# Side-chain changes in a nanobody against a Corynebacterium Rrf2 regulator

The target is an Rrf2 family transcriptional regulator from Corynebacterium.

Target sequence: MNLTKFSDLGLRALMHMVGSGNARTTAREVAEAINAPRTHVSKVISRLTEFGIIDATRGRGGGITLVDGAEDYSVGAIVRFLEGPSPVIDCEHPHPCPFNVNCRLQHELAQAQEAFFASLDAVAIKDITPVRPQVPHQA

Starting nanobody, numbered sequentially along the chain: QWQLVESGGGLVQAGGSLRLSCTASGFTGIFIRMGWYRQTAGNEREWVAFIIHVGFKVYADSVKGRFTISRDNAKNTVYLQMNSLKPEDTAVYYCAAKAMGARTTSWGQGTPVTVSS

A model of the two together, with the target as the first chain:
Amino acid sequence: MNLTKFSDLGLRALMHMVGSGNARTTAREVAEAINAPRTHVSKVISRLTEFGIIDATRGRGGGITLVDGAEDYSVGAIVRFLEGPSPVIDCEHPHPCPFNVNCRLQHELAQAQEAFFASLDAVAIKDITPVRPQVPHQA
Amino acid sequence: QWQLVESGGGLVQAGGSLRLSCTASGFTGIFIRMGWYRQTAGNEREWVAFIIHVGFKVYADSVKGRFTISRDNAKNTVYLQMNSLKPEDTAVYYCAAKAMGARTTSWGQGTPVTVSS
Repeated sequence: MNLTKFSDLGLRALMHMVGSGNARTTAREVAEAINAPRTHVSKVISRLTEFGIIDATRGRGGGITLVDGAEDYSVGAIVRFLEGPSPVIDCEHPHPCPFNVNCRLQHELAQAQEAFFASLDAVAIKDITPVRPQVPHQA
Repeated sequence: QWQLVESGGGLVQAGGSLRLSCTASGFTGIFIRMGWYRQTAGNEREWVAFIIHVGFKVYADSVKGRFTISRDNAKNTVYLQMNSLKPEDTAVYYCAAKAMGARTTSWGQGTPVTVSS
């Protein structure tokens, strides 16, 4: 069972933004920090804005920030949103499975998939974000 | 033009309960998130609880287990049930909402809550 690249990027972007103390940043800077293509990171940031964990502001002084309380958001809720309703196996492609109707295998895999997401529901973003060394700031 | 209208604040004894409500009067779109902040004199506003449009709820650690946020989409209203209130919960409580496509957060006028010992 693998998360999509899209969900992986979403979690990495959030971990970076939480770990950076939620300073205003850009999709370009996030993409550089997590070593990922800017176009992919921009798409996942747009989805996270739709989810409600990122605020975006255009214009001078614009950029992106995390919303207040973002570090307490559920990893499971985020992953469920980014993954959408995709099943573990595709019983229709490349060809319909002859066991499609009332398939015991499909049922058991759906339960396992739900158990995977359920295990993440109690995990907050702050729980997966590494603690960064504090660097003194000089004026 | 729509606005956020809060109600339900007041004076309550420690250990008591209050229910705050906030209605987005005149709103016809979708909120990405709605929730509550609170503020004591001389301090910054602090977030309390949010509900996002997919139904996910998040609470500040100081209120977890005591406060419950809920939403009635038919009335464009969010509720904050505050149980087991403590004197440190005394503050002005502000409704805050971010509409889909809006540039900024919308704020209510605030409703005072006083918890006496």

All structures and effects on binding here are a prediction model's presumably reasonable guesses, not measurements.

(1) The change p.Phe56Trp, in CDR2, makes a much poorer predicted binder than the starting design, which is the first baseline. Phe56 lies against target Tyr73, Ser74 and Ala77, whereas the tryptophan candidate cannot be placed reliably on the target. The larger ring may be hard to accommodate.

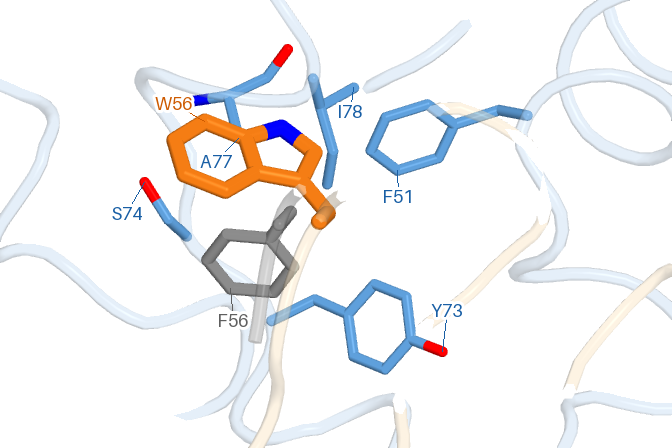
The change p.Phe56Trp, with the old side chain gray, the new one orange, and target Phe51, Tyr73, Ser74, Ala77 and Ile78 blue. The close-ups each come from a single predicted structure, whose polar contacts are dashed; a bond that most other predictions lack is treated as absent in the text.

(2) In CDR1, p.Arg33Ile is predicted to be very harmful. Arg33 forms a salt bridge with target Asp55 and rests against Val67; with isoleucine, no dependable binding geometry emerges. Isoleucine offers nonpolar surface but cannot pair with a carboxylate, a likely reason for the loss.

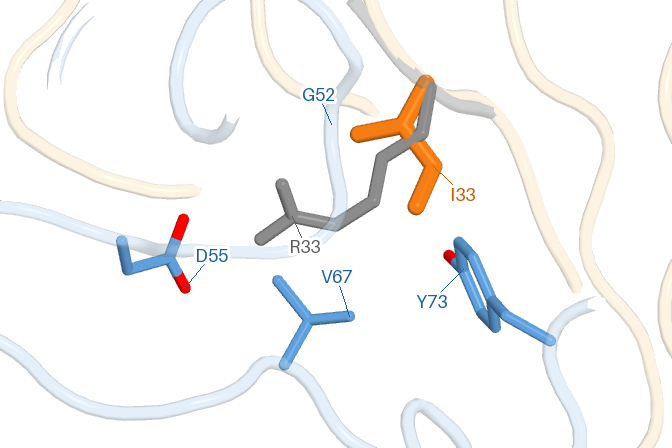
The change p.Arg33Ile, overlaid on the baseline pose, with target Gly52, Asp55, Val67 and Tyr73.

(3) The CDR3 change p.Arg103Asp is computed to be favorable. Arg103 has no consistent partner, but Asp103 forms a salt bridge with Arg58 in a target loop. Reversing the charge plausibly turns a mismatch with that arginine into an attraction. This candidate becomes the baseline.

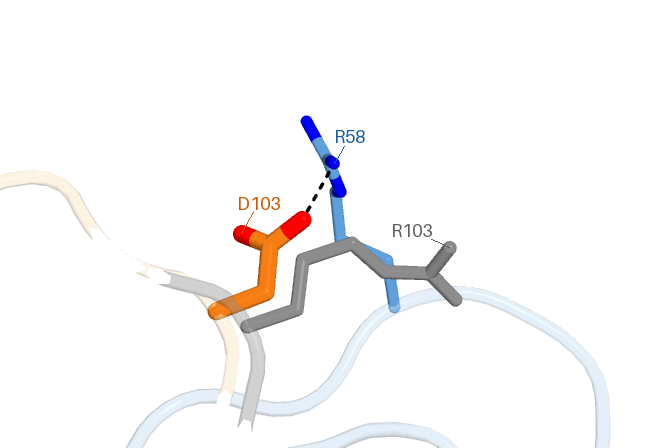
The change p.Arg103Asp beside target Arg58.

(4) With p.Phe56Asn, the nanobody is a poorer predicted binder. Asn56 keeps the contact with target Ala77 but gives up Tyr73 and Ser74, and binder Val54 parts from target Phe81. A new salt bridge between binder Lys64 and target Asp72 apparently cannot make up for the missing packing, so Phe56 stays.

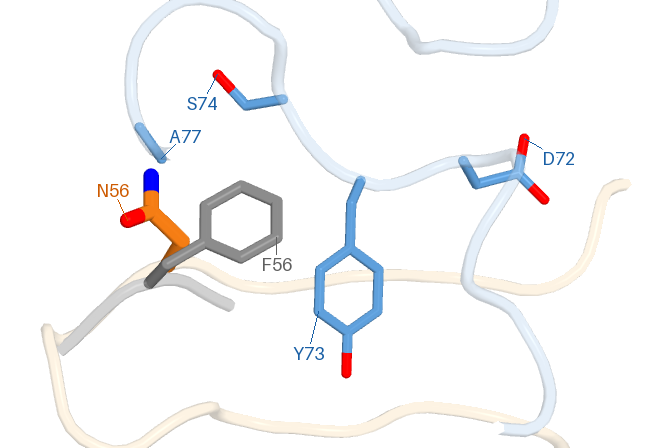
The change p.Phe56Asn with target Asp72, Tyr73, Ser74 and Ala77.

(5) Back in CDR1, p.Arg33Val is computed to be strongly unfavorable. The modelled complex is too uncertain to assign new contacts. Valine is short and uncharged, so it probably cannot stand in for an arginine that reaches both target Asp55 and Val67.

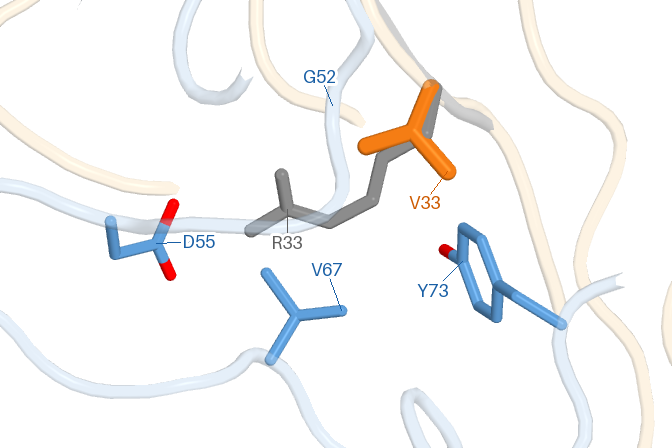
The change p.Arg33Val, overlaid on the baseline pose, with target Gly52, Asp55, Val67 and Tyr73.

(6) At the same position, p.Arg33Thr gives a much poorer predicted binder, again without a trustworthy placement. Threonine can form hydrogen bonds, but polarity alone seems insufficient. All three replacements lack the length and positive charge that arginine brings to target Asp55.

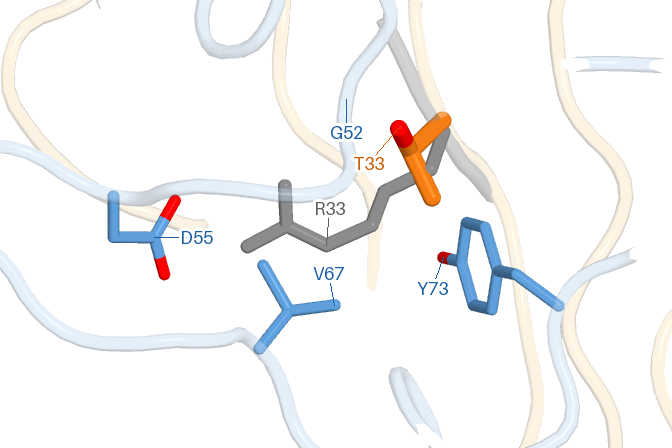
The change p.Arg33Thr, overlaid on the baseline pose, with target Gly52, Asp55, Val67 and Tyr73.

(7) The change p.Asp103Gly is predicted to be harmful. The salt bridge with target Arg58 disappears, and glycine makes no lasting contact in its place. This suggests that Asp103 contributes something of its own, beyond removing the original arginine, and it remains in the baseline.

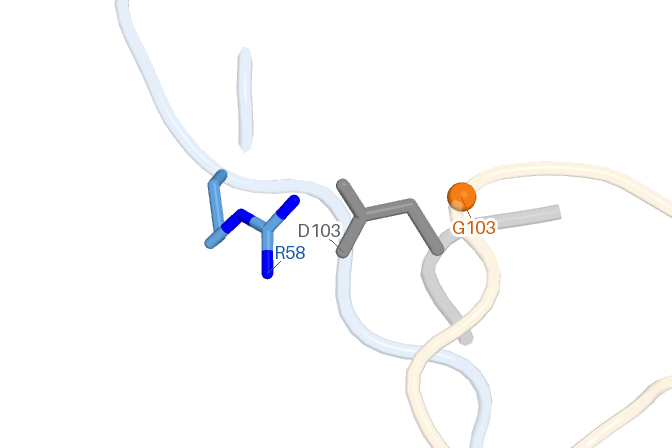
The change p.Asp103Gly beside target Arg58.

(8) In CDR2, p.Ile52Asn yields a better predicted binder. Ile52 leans on target Phe51 and Tyr73, while Asn52 instead forms a hydrogen bond to the Phe51 backbone. Its neighbors adjust too: binder Arg33 gains a hydrogen bond to the backbone of target Gly52, binder Phe50 meets target Val67, and binder Phe56 meets target Phe51. Binder Val54 loses touch with target Phe51 and Phe81. The amide may seat the loop more favorably, and Asn52 joins Asp103 in the baseline.

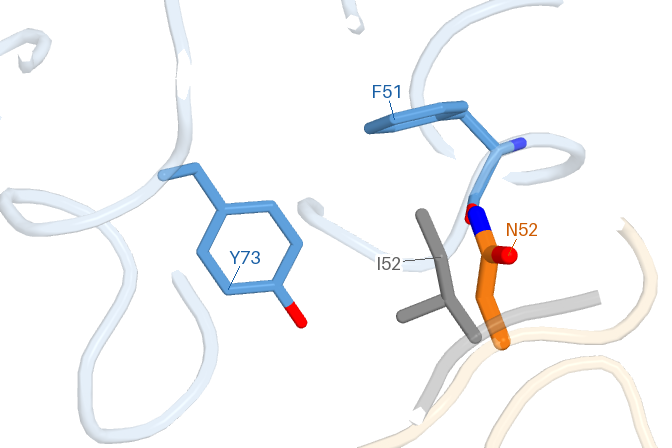
The change p.Ile52Asn with target Phe51 and Tyr73.

(9) Made on this new baseline, p.Phe56Trp is computed to be unfavorable. Phe56 now touches target Phe51 and Ala77, and tryptophan keeps both while adding Ser74. The contacts therefore do not explain the decline, although a less comfortable fit for the bigger ring would agree with candidate 1.

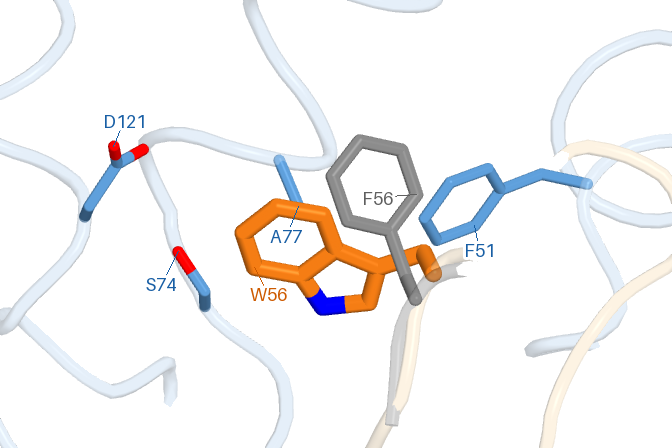
The change p.Phe56Trp with target Phe51, Ser74, Ala77 and Asp121.

(10) The CDR1 change p.Ile32Tyr is predicted to be very harmful. Ile32 only grazes target Thr49, Glu50 and Phe51, whereas tyrosine settles against Glu50. Binder Asn52 gains packing with target Phe51, but binder Phe50 loses target Val67. The bulky ring may nudge the nanobody out of position, though these small shifts hardly account for so large a loss.

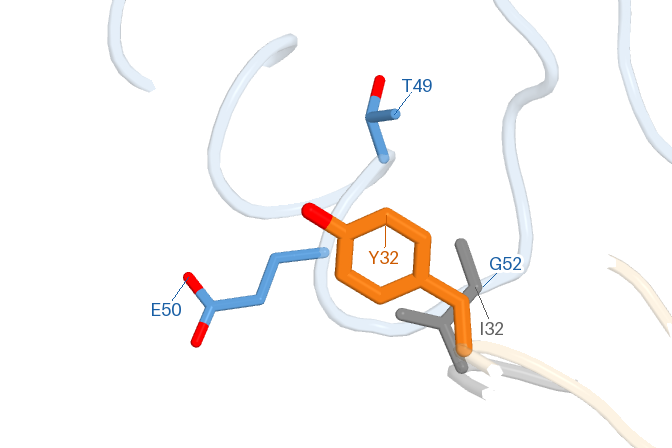
The change p.Ile32Tyr with target Thr49, Glu50 and Gly52.

(11) The candidate carrying p.Val58Asn, in CDR2, is a far poorer predicted binder. Val58 sits against target Asp72 and Tyr73. Asparagine retains Tyr73 and adds a hydrogen bond to the target Ser74 backbone, but loses Asp72. Burying an amide costs it its bonds to water, and the new bond probably does not repay both that and the lost packing.

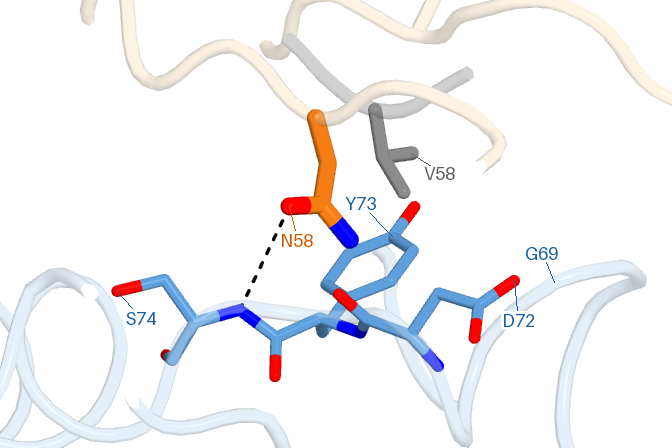
The change p.Val58Asn with target Gly69, Asp72, Tyr73 and Ser74.

(12) The double change p.Phe50Arg/p.Asp103Leu, spanning CDR2 and CDR3, is computed to be strongly unfavorable. In the baseline, Phe50 contacts target Val67, and Asp103 by now only skims target Ala56, Thr57 and Arg58. The candidate has no reliable modelled arrangement, and this result alone cannot assign the loss to either change.

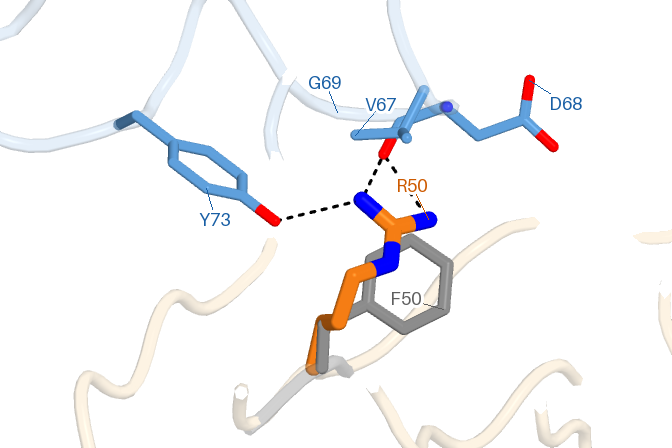
The change p.Phe50Arg with target Val67, Asp68, Gly69 and Tyr73.

(13) On its own, p.Asp103Leu is predicted to be harmless, with no clear gain, so the baseline keeps Asp103. Leucine lies along target Arg58, apparently a fair exchange for the aspartate's light contacts. This points to p.Phe50Arg as the likely problem in candidate 12, perhaps because it puts a charge against the target's nonpolar Val67.

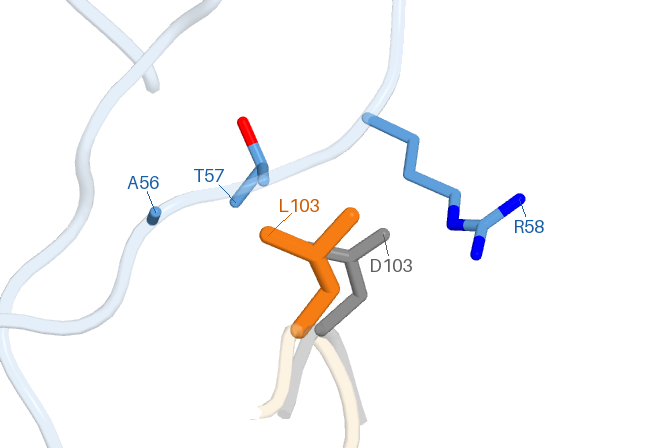
The change p.Asp103Leu with target Ala56, Thr57 and Arg58.

(14) In CDR2, p.Val54Ala produces a much poorer predicted binder. Neither valine in this baseline nor alanine touches the target consistently, so the contacts offer no explanation. Valine might help shape the loop, but that is conjecture.

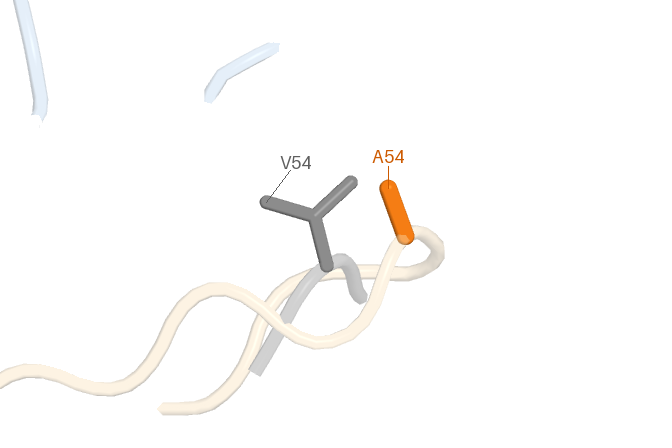
The change p.Val54Ala, with no target residue near enough to be drawn.

(15) The change p.Asn52Asp is predicted to be very harmful, leaving the nanobody's placement uncertain. Asn52 forms a hydrogen bond to the backbone of target Phe51. Aspartate has nearly the same shape, but its charged side chain cannot donate a hydrogen bond. Since isoleucine is tolerated here, burying a negative charge is probably the greater cost.

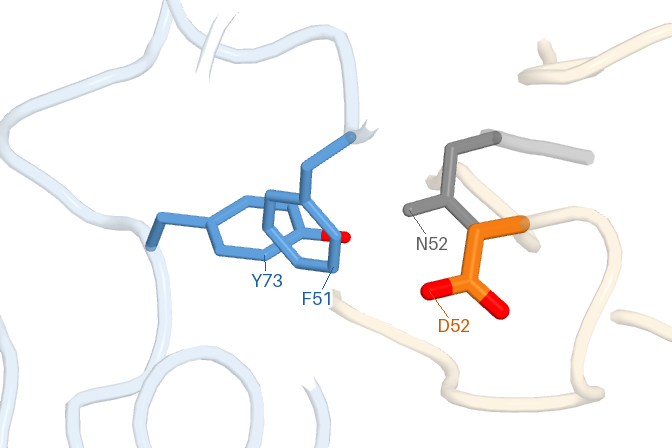
The change p.Asn52Asp with target Phe51 and Tyr73.

(16) The pair p.His53Met/p.Met100Arg, in CDR2 and CDR3, is computed to be favorable. His53 lightly brushes target Glu50 and Phe51, and Met53 brushes only Glu50. Met100 has no regular partner, whereas Arg100 lies against target Glu50 and forms a salt bridge with it. Binder Asn52 also gains packing with target Phe51. The salt bridge is a plausible contributor, but neither change is tested alone, so the credit belongs to the pair. Both are carried forward.

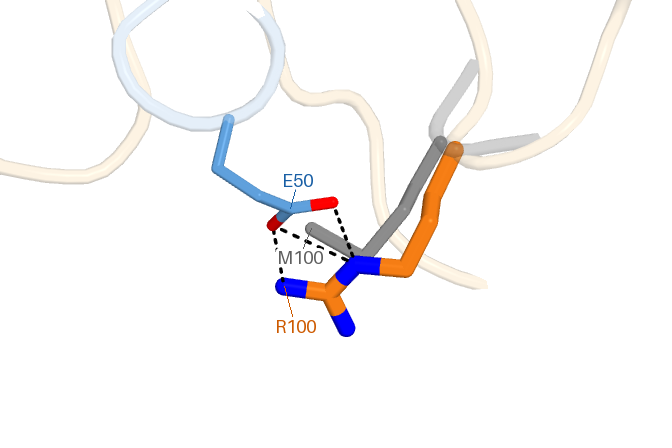
The change p.Met100Arg beside target Glu50.

The best design overall is candidate 16, which carries p.Ile52Asn/p.His53Met/p.Met100Arg/p.Arg103Asp. It is a far better predicted binder than the start, and its interface is modelled with confidence.

Final sequence: QWQLVESGGGLVQAGGSLRLSCTASGFTGIFIRMGWYRQTAGNEREWVAFINMVGFKVYADSVKGRFTISRDNAKNTVYLQMNSLKPEDTAVYYCAAKARGADTTSWGQGTPVTVSS

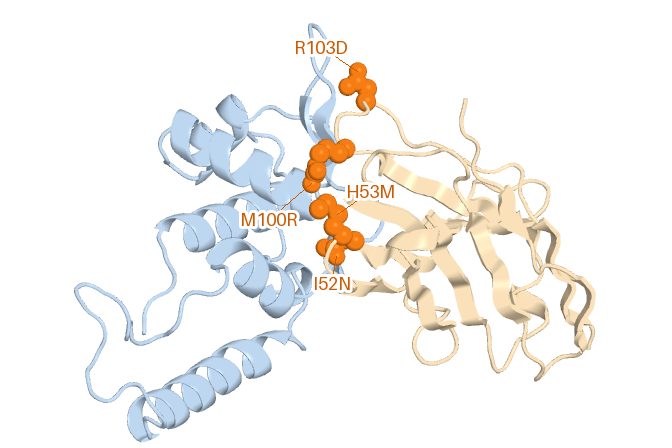
The whole final complex, with the target pale blue, the binder pale orange, and side chains that differ from the start as orange spheres.

Against this target, the predictions favor complementary charges around a closely fitted CDR2. Binder position 33 needs a long, positive side chain: Arg33 pairs with target Asp55, as does binder Lys98. Binder Arg100, favored together with Met53, meets target Glu50. Position 103 does best with a side chain that can engage target Arg58, whether by charge (aspartate) or by packing (leucine). In the nanobody framework, Tyr37 and Trp47 contact target Asp68, though neither is varied.

Within CDR2, the predictions favor Phe50 against target Val67, a neutral amide at 52 for the target Phe51 backbone, and Phe56 against target Phe51, Tyr73, Ser74 and Ala77. They also prefer valine at 54 and 58, which in the final model meet target Phe81 and the target Asp72–Tyr73 segment, respectively. The binder changes to avoid, by these predictions, are short neutral residues at 33, tyrosine at 32, aspartate at 52, alanine at 54, tryptophan at 56, asparagine at 56 or 58, glycine or arginine at 103, and probably arginine at 50.